# Nanobody substitutions against an HPr domain-containing protein

The target is an HPr domain-containing protein from Pseudomonadota.

Target sequence: MDKTKQSSTKIIRESVEIANRKGLHARAAAQFVKEASKFKANIHVQCRDRRVPATSIMGLMMLTAGLGTVIQIEATGLEALEAIQSLKNLVLNKFSEE

Starting nanobody, numbered sequentially along the chain: QVQLQESGGGLVQPGGSLRLSCAASGRTFYLHAMGWFRQAPGKGREFVASIDYDGSETDYTDSVKGRFTISRDNAKNTMYLQMNNLKPEDTATYYCARLRYYTDDTGPEDVDHWGQGTQVTVSS

Computed backbone of the complex, before any changes:
């Protein structure tokens, strides 16, 4: 029985709190996009009522996610879980800024 | 380390109601998706309901839709399951679960921490 043919694309969503003082500014957004690109996954970030692709540095900056803001990282695809874990760690490590 | 403690189970007649609670320890409850599973004797644990970190999304197994309502109060580190119009088929041990992530296809493999379980018995 082929499990991939029985189910729809599994959507995975995790929440993480922005931990660096400058938040999701230009350098942090670029790091986020670079890290996301390593994975075979379709990745989006949601903050408040906006949802943007993790391929867009400008989109990520326009979320205006500052220190203490909770964002959601949503992923589908073969490496969705791995992508979310890596991106969550990047956020929790303060984008190596502090 | 997180600890999950269920309460509110008991014996109830068909058509009755129960409200289960799950108290979570720790400081990060507000960041985690949560769920309820149940296990009848001789069967595996099955998904009942899930709720995202802020309560904005919920999901239910088909057999409980319209009868059960999952909710959470992040200020109290507590998740709830309101069970209405209970049926004998709902008889099981109910487990609180912290999920690794929120997903649209939740199973036991998506759980990172289980509670101890609380018994719900629906019998005439």
């Amino acid at each position: 029985m082929d499990k991939t043919k029985q189910s729809s694309t599994k959507i995975i969503r995790e929440s993480v709190e922005i931990a660096n003082r400058k938040g999701l500014h230009a350098r942090a957004a670029a790091q986020f996009v670079k890290e996301a690109s390593k994975f075979k996954a379709n990745i989006h970030v949601q903050c408040r009522d906006r949802r943007v692709p993790a391929t867009s540095i400008m989109g990520l900056m326009m979320l205006t996610a500052g220190l203490g803001t909770v964002i959601q990282i949503e992923a589908t695809g073969l490496e969705a879980l791995e992508a979310i874990q890596s991106l969550k760690n990047l956020v929790l490590n303060k984008f190596s800024e502090e | 380390q997180v600890q999950l403690q269920e309460s509110g189970g008991g014996l109830v007649q068909p058509g009755g109601s129960l409200r289960l609670s799950c108290a979570a320890s720790g400081r990060t409850f507000y960041l985690h998706a949560m769920g309820w599973f149940r296990q009848a004797p001789g069967k595996g644990r099955e998904f009942v309901a899930s709720i995202d970190y802020d309560g904005s999304e919920t999901d239910y197994t088909d057999s409980v839709k319209g009868r059960f309502t999952i909710s959470r109060d992040n200020a109290k580190n507590t998740m709830y399951l309101q069970m209405n119009n209970l049926k004998p088929e709902d008889t099981a041990t109910y487990y609180c679960a912290r999920l690794r992530y929120y997903t649209d296809d939740t199973g036991p493999e998506d759980v990172d921490h289980w509670g101890q379980g609380t018994q719900v018995t629906v019998s005439s």

All structures and binding outcomes here came from computed predictions, and none was measured.

## Step 1: T103Y

The binder's T103, in CDR3, packed against target K10 and hydrogen-bonded to the backbone of target I11. The T103Y variant was predicted to lose a great deal of affinity. It could not be placed on the target with confidence. Threonine holds its hydroxyl close to the main chain, whereas tyrosine carries it beyond a bulky ring, so the likely problem was a poor fit against the target backbone.

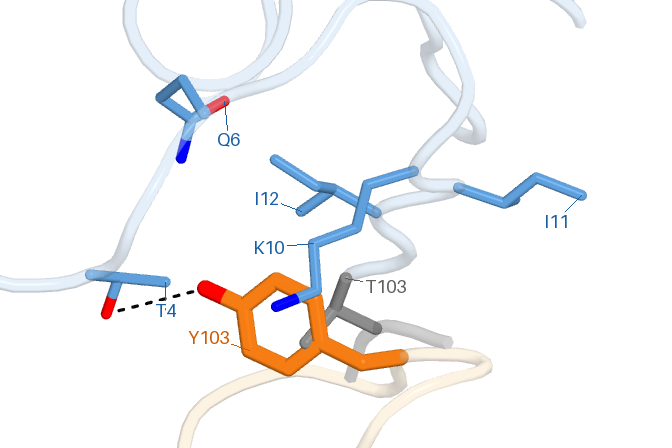
T103Y near target K10, I11 and I12, with the old side chain in gray, the new one in orange and target residues in blue. Dashes in these pictures mark polar contacts in a single prediction; the text follows the consensus of the predictions, so the two can differ.

## Step 2: Y102M

Next door in CDR3, Y102 made a backbone-to-backbone hydrogen bond with target R13 and also packed against that residue. The computed call on Y102M was worse than the current lead, still the starting design. No reliable binding pose emerged. A flat aromatic ring is a good partner for arginine, and flexible methionine probably made a poor stand-in.

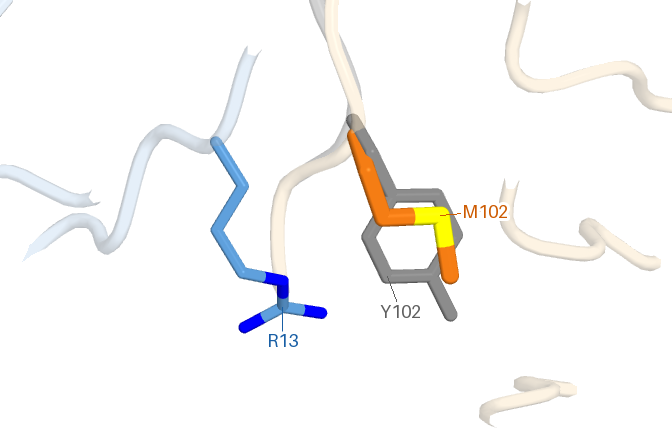
Y102M shown with target R13.

## Step 3: D110W

D110, further along CDR3, formed a salt bridge with target K10. Predicted binding by the D110W variant trailed that of the current lead by a wide margin, and its pose was uncertain. Tryptophan removes the negative charge that complemented the lysine and adds considerable bulk. Either change could have been responsible.

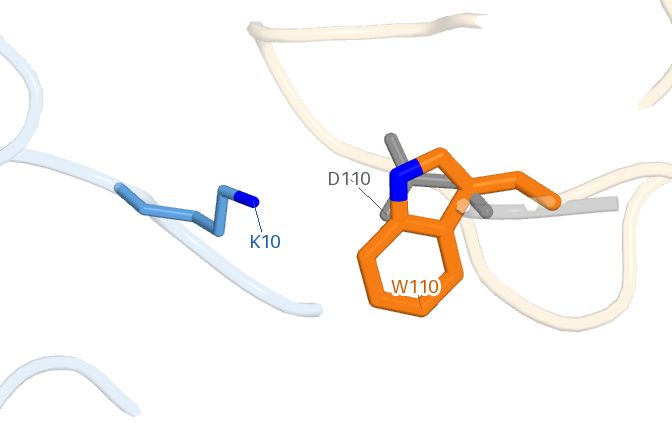
D110W shown with target K10.

## Step 4: Y53H

In CDR2, Y53 rested on target strand residues S15, V70 and Q72. With Y53H, modelled binding held steady, and the lead was unchanged. Histidine packed against S15 and Q72 and hydrogen-bonded to both, but no longer touched V70. The polar gains may have roughly offset the lost hydrophobic contact.

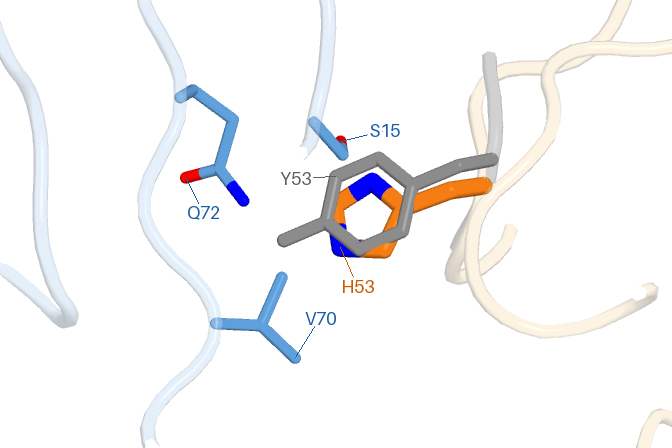
Y53H shown with target S15, V70 and Q72.

## Step 5: E109Y

The binder's E109, in CDR3, only grazed target K10. The E109Y binder came out as a much weaker predicted hit than the current lead, with no dependable pose. So slight a contact does not explain a loss that large. The glutamate may have contributed longer-range attraction to the lysine, or helped hold CDR3 in shape.

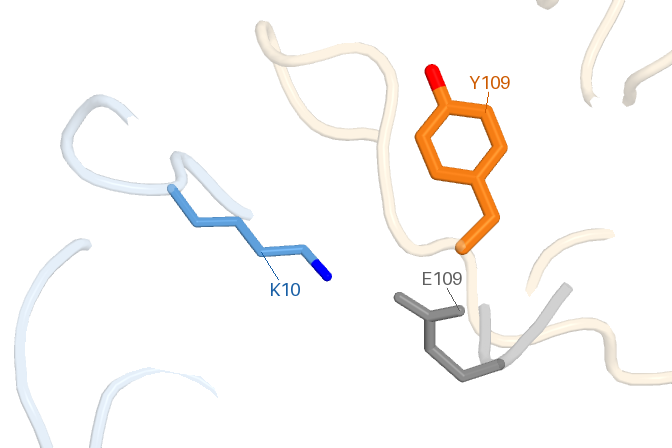
E109Y, laid onto the earlier design's pose, shown with target K10.

## Step 6: Y53F

This substitution removed just the hydroxyl from Y53, the CDR2 ring lying on target S15, V70 and Q72. One would expect the Y53F variant to bind about as tightly as the current lead, which stayed in place. Phenylalanine kept the same packing partners, suggesting that the ring did the useful work here and the hydroxyl was dispensable.

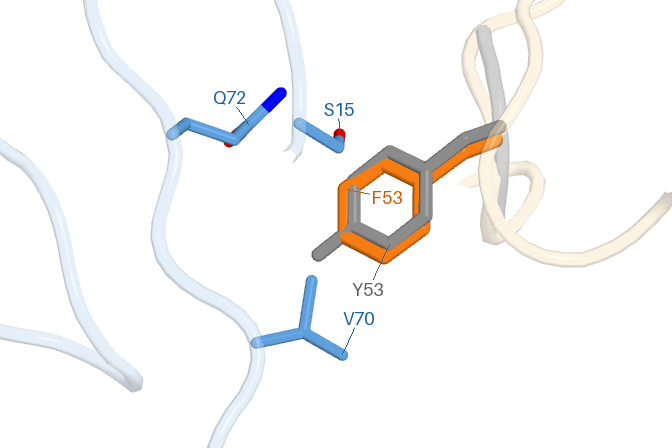
Y53F shown with target S15, V70 and Q72.

## Step 7: T103L

Leucine replaced the CDR3 threonine that touched target K10 and hydrogen-bonded to the I11 backbone. The T103L variant lost affinity heavily in the prediction. As with tyrosine, its position on the target was unresolved. Leucine is larger than threonine and has no side-chain group for hydrogen bonding, which strengthened the inference that this site needs something small and polar.

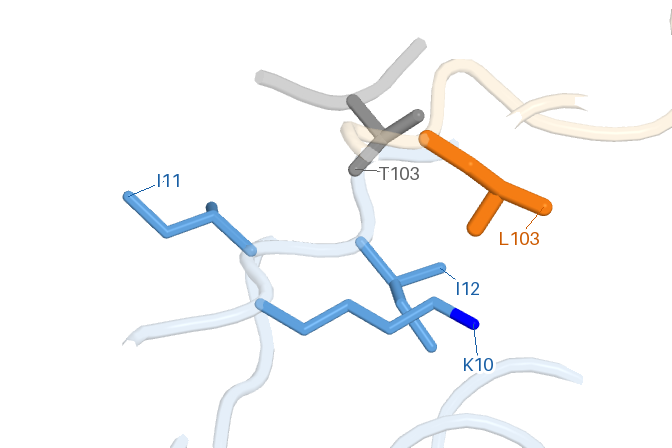
T103L shown with target K10, I11 and I12.

## Step 8: Y101F

Y101 in CDR3 packed against I12 and E14 on a target strand and L81 on a target helix. For Y101F, the predicted verdict was far worse, and no convincing pose was found. Only a hydroxyl had gone, and the packing contacts do not explain why that mattered so much. It may have supported the loop or suited the polar surroundings of E14. The same chemical change had been tolerated at binder position 53, so how conservative a substitution is depends on the site.

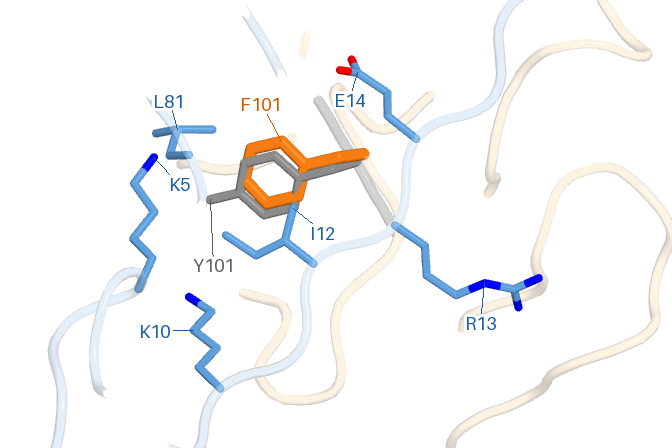
Y101F shown with nearby target residues, including I12, E14 and L81.

## Step 9: D105L

The binder's D105, also in CDR3, made only marginal contact with target K10. Computed binding by the D105L variant resembled that of the current lead, so the substitution was not carried forward. L105 packed against K10 and hydrogen-bonded to it through the binder's backbone. That bond needs no particular side chain, and the packing may simply have made up for the lost charge.

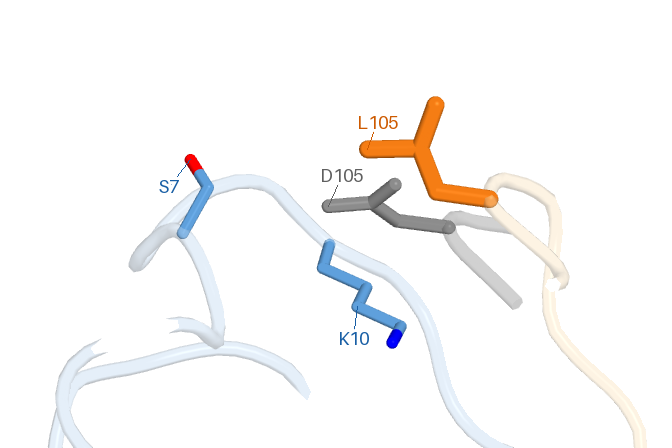
D105L shown with target S7 and K10.

## Step 10: Y102Q

Glutamine took the place of Y102, which both packed on target R13 and paired with its backbone. With Y102Q, predicted binding weakened. The backbone hydrogen bond survived, but the packing against R13 disappeared. Together with the methionine result, this suggested that the ring made a contribution of its own beyond the main-chain pairing.

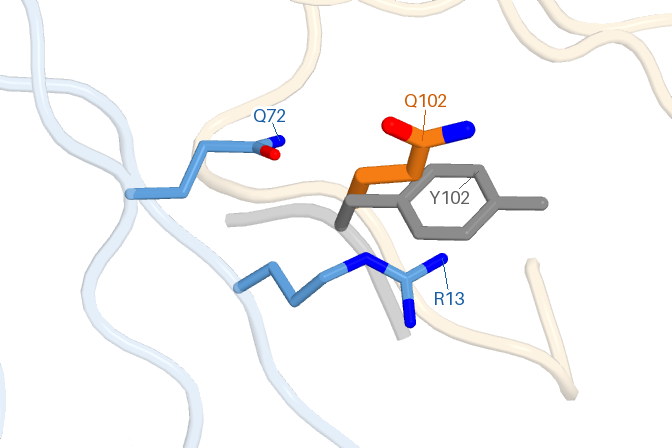
Y102Q shown with target R13 and Q72.

## Step 11: Y53W

Tryptophan replaced the CDR2 tyrosine that sat on target S15, V70 and Q72. The Y53W binder was a stronger predicted hit and became the current lead, so the following steps all carried W53. Its packing partners were unchanged. The larger indole ring probably covered the same patch more fully, which fit the earlier finding that neither histidine nor phenylalanine had offered an advantage.

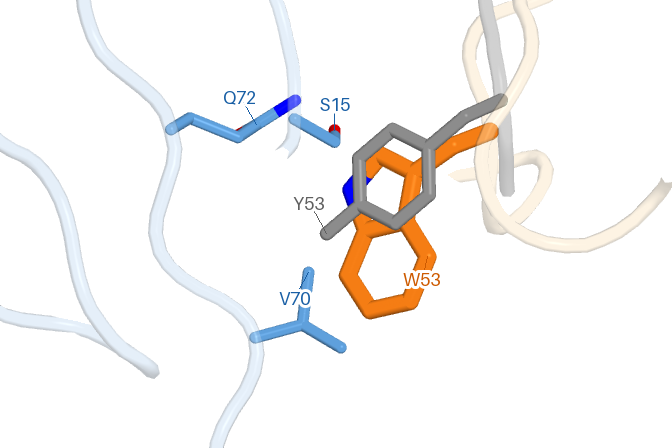
Y53W shown with target S15, V70 and Q72.

## Step 12: Y101T

In the new lead, threonine was substituted for Y101, the CDR3 residue touching target I12, E14 and L81. One would expect the Y101T variant to bind far more weakly than that lead. The model gave no trustworthy pose. Threonine has a hydroxyl but is much too short to put it where tyrosine does, and it presumably could not reach across the strand and helix residues either.

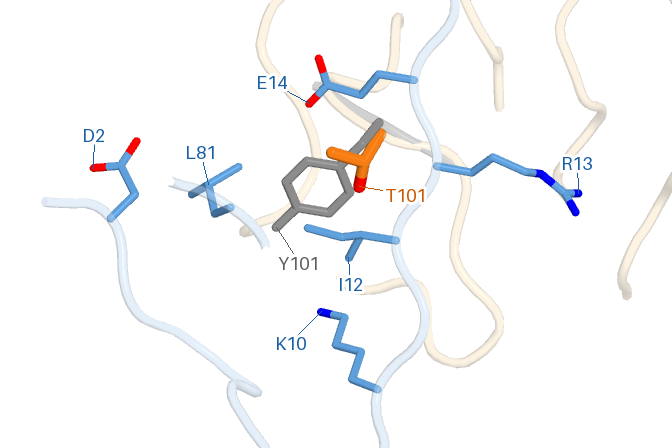
Y101T shown with nearby target residues, including I12, E14 and L81.

## Step 13: Y102S

Serine replaced Y102, the binder's packing and backbone partner for target R13. The Y102S variant was predicted to lose affinity. The backbone bond remained and the packing was lost, as with glutamine. This time the effects spread: binder D104 lost its hydrogen bond and packing with target I11, and binder D105 stopped packing on target K10. The ring may therefore also have helped position the neighboring stretch of CDR3.

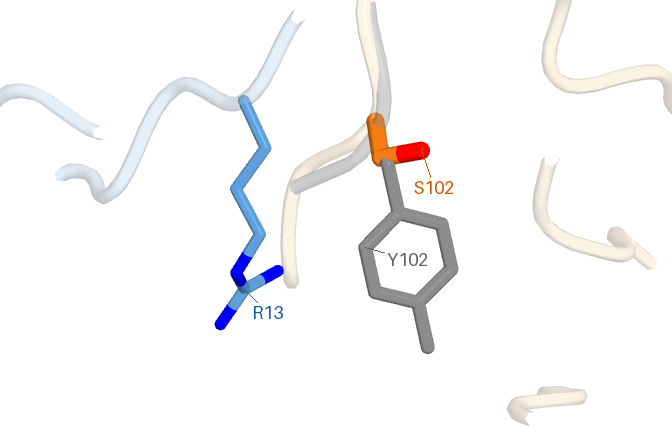
Y102S shown with target R13.

## Step 14: Y30W

In CDR1, Y30 hydrogen-bonded to E17 on a target strand. The modelled call for Y30W was worse. Tryptophan merely brushed target E17 and V70, and the hydrogen bond was gone. Binder W53 also changed contacts, gaining a hydrogen bond to target S15 while losing its packing on Q72. Tryptophan can donate a hydrogen bond, but its donor was apparently in the wrong place for the glutamate.

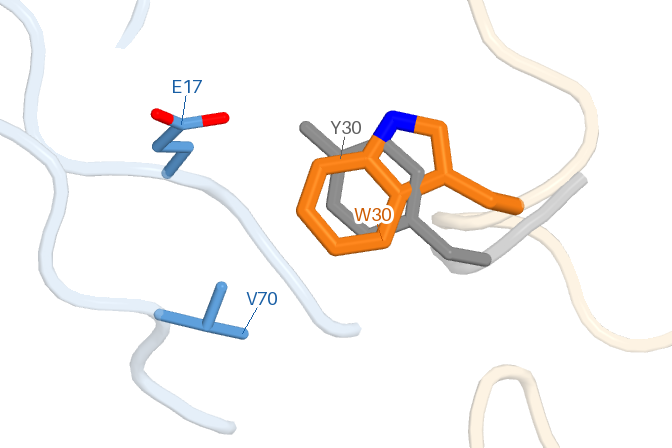
Y30W shown with target E17 and V70.

## Step 15: T103P

In the current lead, T103 still hydrogen-bonded to the backbone of target I11. Predicted binding by the T103P variant fell far behind that of the lead, and no pose could be assigned confidently. Proline has neither a hydroxyl nor a backbone NH, and it restricts the loop's shape. Since it is compact, the result suggested that small size alone was not enough here.

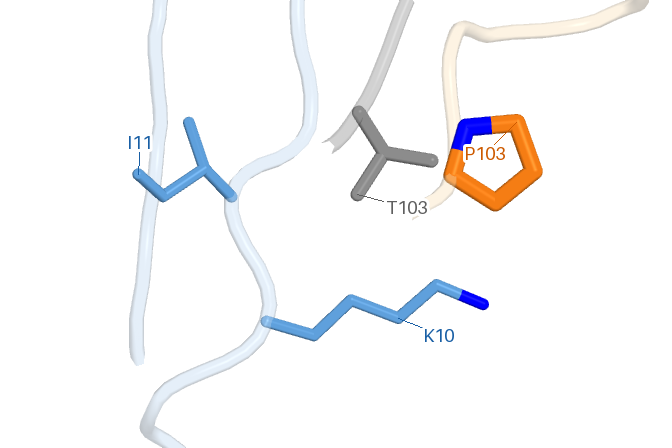
T103P shown with target K10 and I11.

## Step 16: Y30H

Histidine was tried in place of Y30, the CDR1 hydrogen-bond partner of target E17. With Y30H, computed binding weakened sharply. H30 made only faint contact with E17 and no hydrogen bond, probably because it is too short. Both replacements at this position lost that bond, pointing to the reach and direction of the tyrosine hydroxyl as the important features.

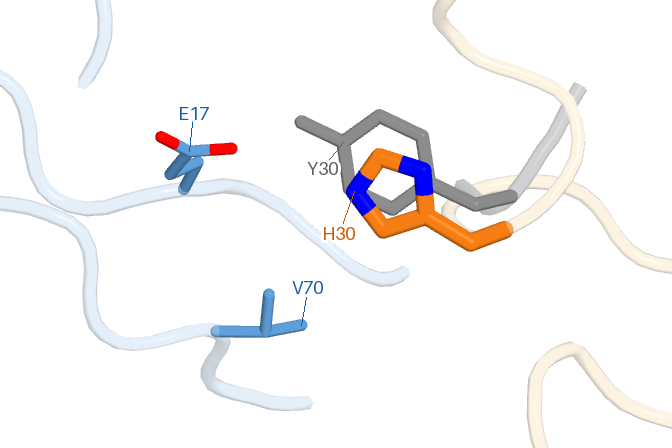
Y30H shown with target E17 and V70.

## Step 17: Y101L

Leucine replaced Y101 at its contact with target I12, E14 and L81. The Y101L binder was a far weaker predicted hit than the current lead, again without a reliable pose. Leucine might seem a natural match for I12 and L81, but hydrophobicity was evidently insufficient. Taken with phenylalanine and threonine, it implied that the site needed the ring and its hydroxyl together.

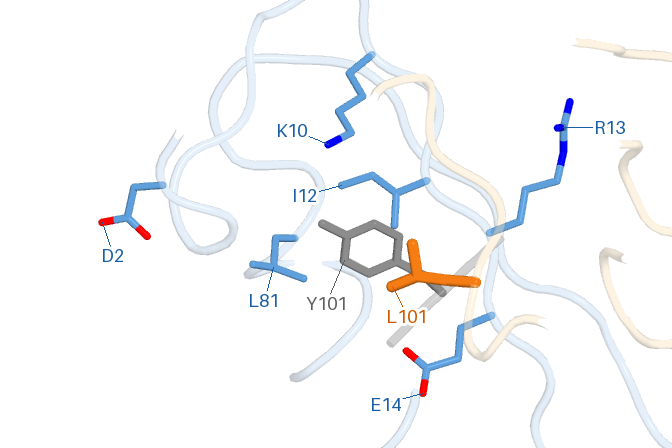
Y101L shown with nearby target residues, including I12, E14 and L81.

## Step 18: R100L

The binder's R100, in CDR3, lay at the very edge of contact with target E14. One would expect the R100L variant to bind more weakly than the current lead. Leucine made similarly slight contact, so the contacts do not account for the drop. Arginine may have offered longer-range attraction to the glutamate, or supported CDR3 from within the nanobody.

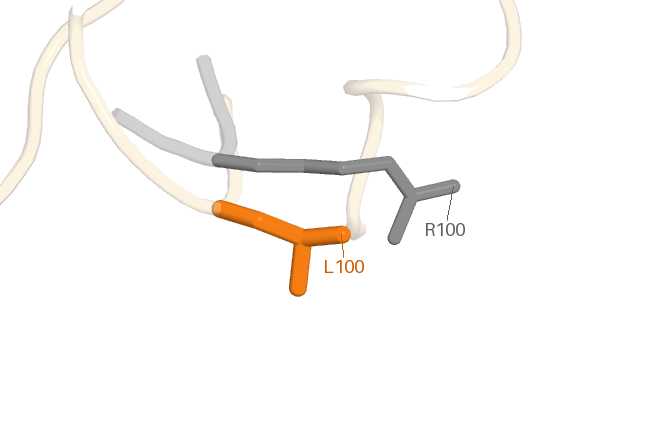
R100L, with no target residue close enough to be drawn.

## Step 19: E57D

E57 in CDR2 formed a salt bridge with target R13. The E57D variant gained predicted affinity and became the current lead. Aspartate kept the salt bridge, so the type of contact does not explain the gain. Being one methylene shorter, it may have held the charge in a better position or given up less flexibility on binding.

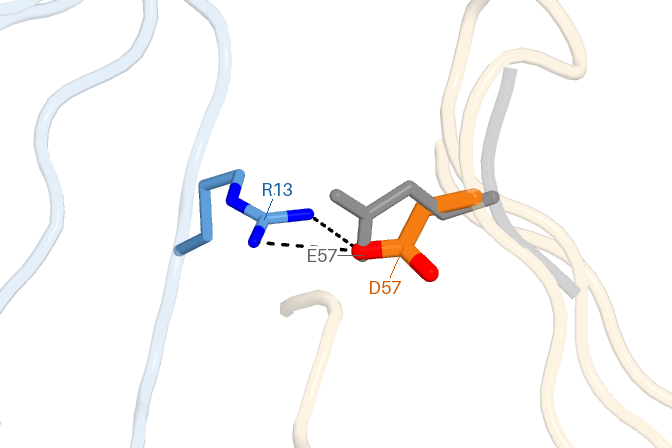
E57D shown with target R13.

## The resulting design

The best design overall was Y53W+E57D, with both substitutions in CDR2. It was predicted to bind far better than the starting nanobody, although confidence in its modelled interface was only moderate.

Final sequence: QVQLQESGGGLVQPGGSLRLSCAASGRTFYLHAMGWFRQAPGKGREFVASIDWDGSDTDYTDSVKGRFTISRDNAKNTMYLQMNNLKPEDTATYYCARLRYYTDDTGPEDVDHWGQGTQVTVSS

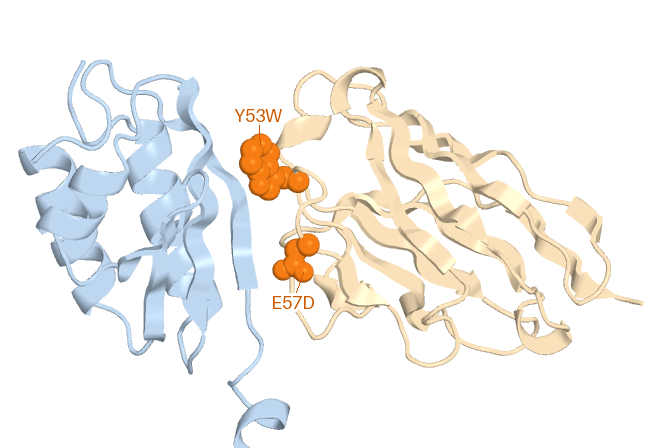
The whole final complex, with the target in pale blue, the binder in pale orange and the side chains of Y53W and E57D as orange spheres.

## What this target wants from a binder

The predictions favored a CDR3 fitted closely along target residues K10 to E14. That meant tyrosine at binder position 101 against I12, E14 and L81, tyrosine at 102 packing on R13 while pairing with its backbone, and small, polar threonine at 103 beside the I11 backbone. Binder D104 also hydrogen-bonded to I11, though it was never varied.

They also favored complementary charge. Binder D110 paired with target K10, while binder D52 and D57 paired with target R13, and aspartate was preferred to glutamate at 57. Binder R100 and E109 were worth keeping despite their slight contacts, whereas 105 tolerated leucine.

On the target's S15, V70 and Q72 patch, every ring tried at binder position 53 was tolerated, and tryptophan gave the best predicted binding. Binder L31, also untested, added packing on V70. At binder position 30, the models preferred tyrosine, whose hydroxyl reached target E17.

The predictions argued against replacing Y30, Y101, Y102 or T103, even with a close relative such as phenylalanine at 101, and against trading the charges at 100, 109 or 110 for hydrophobic bulk.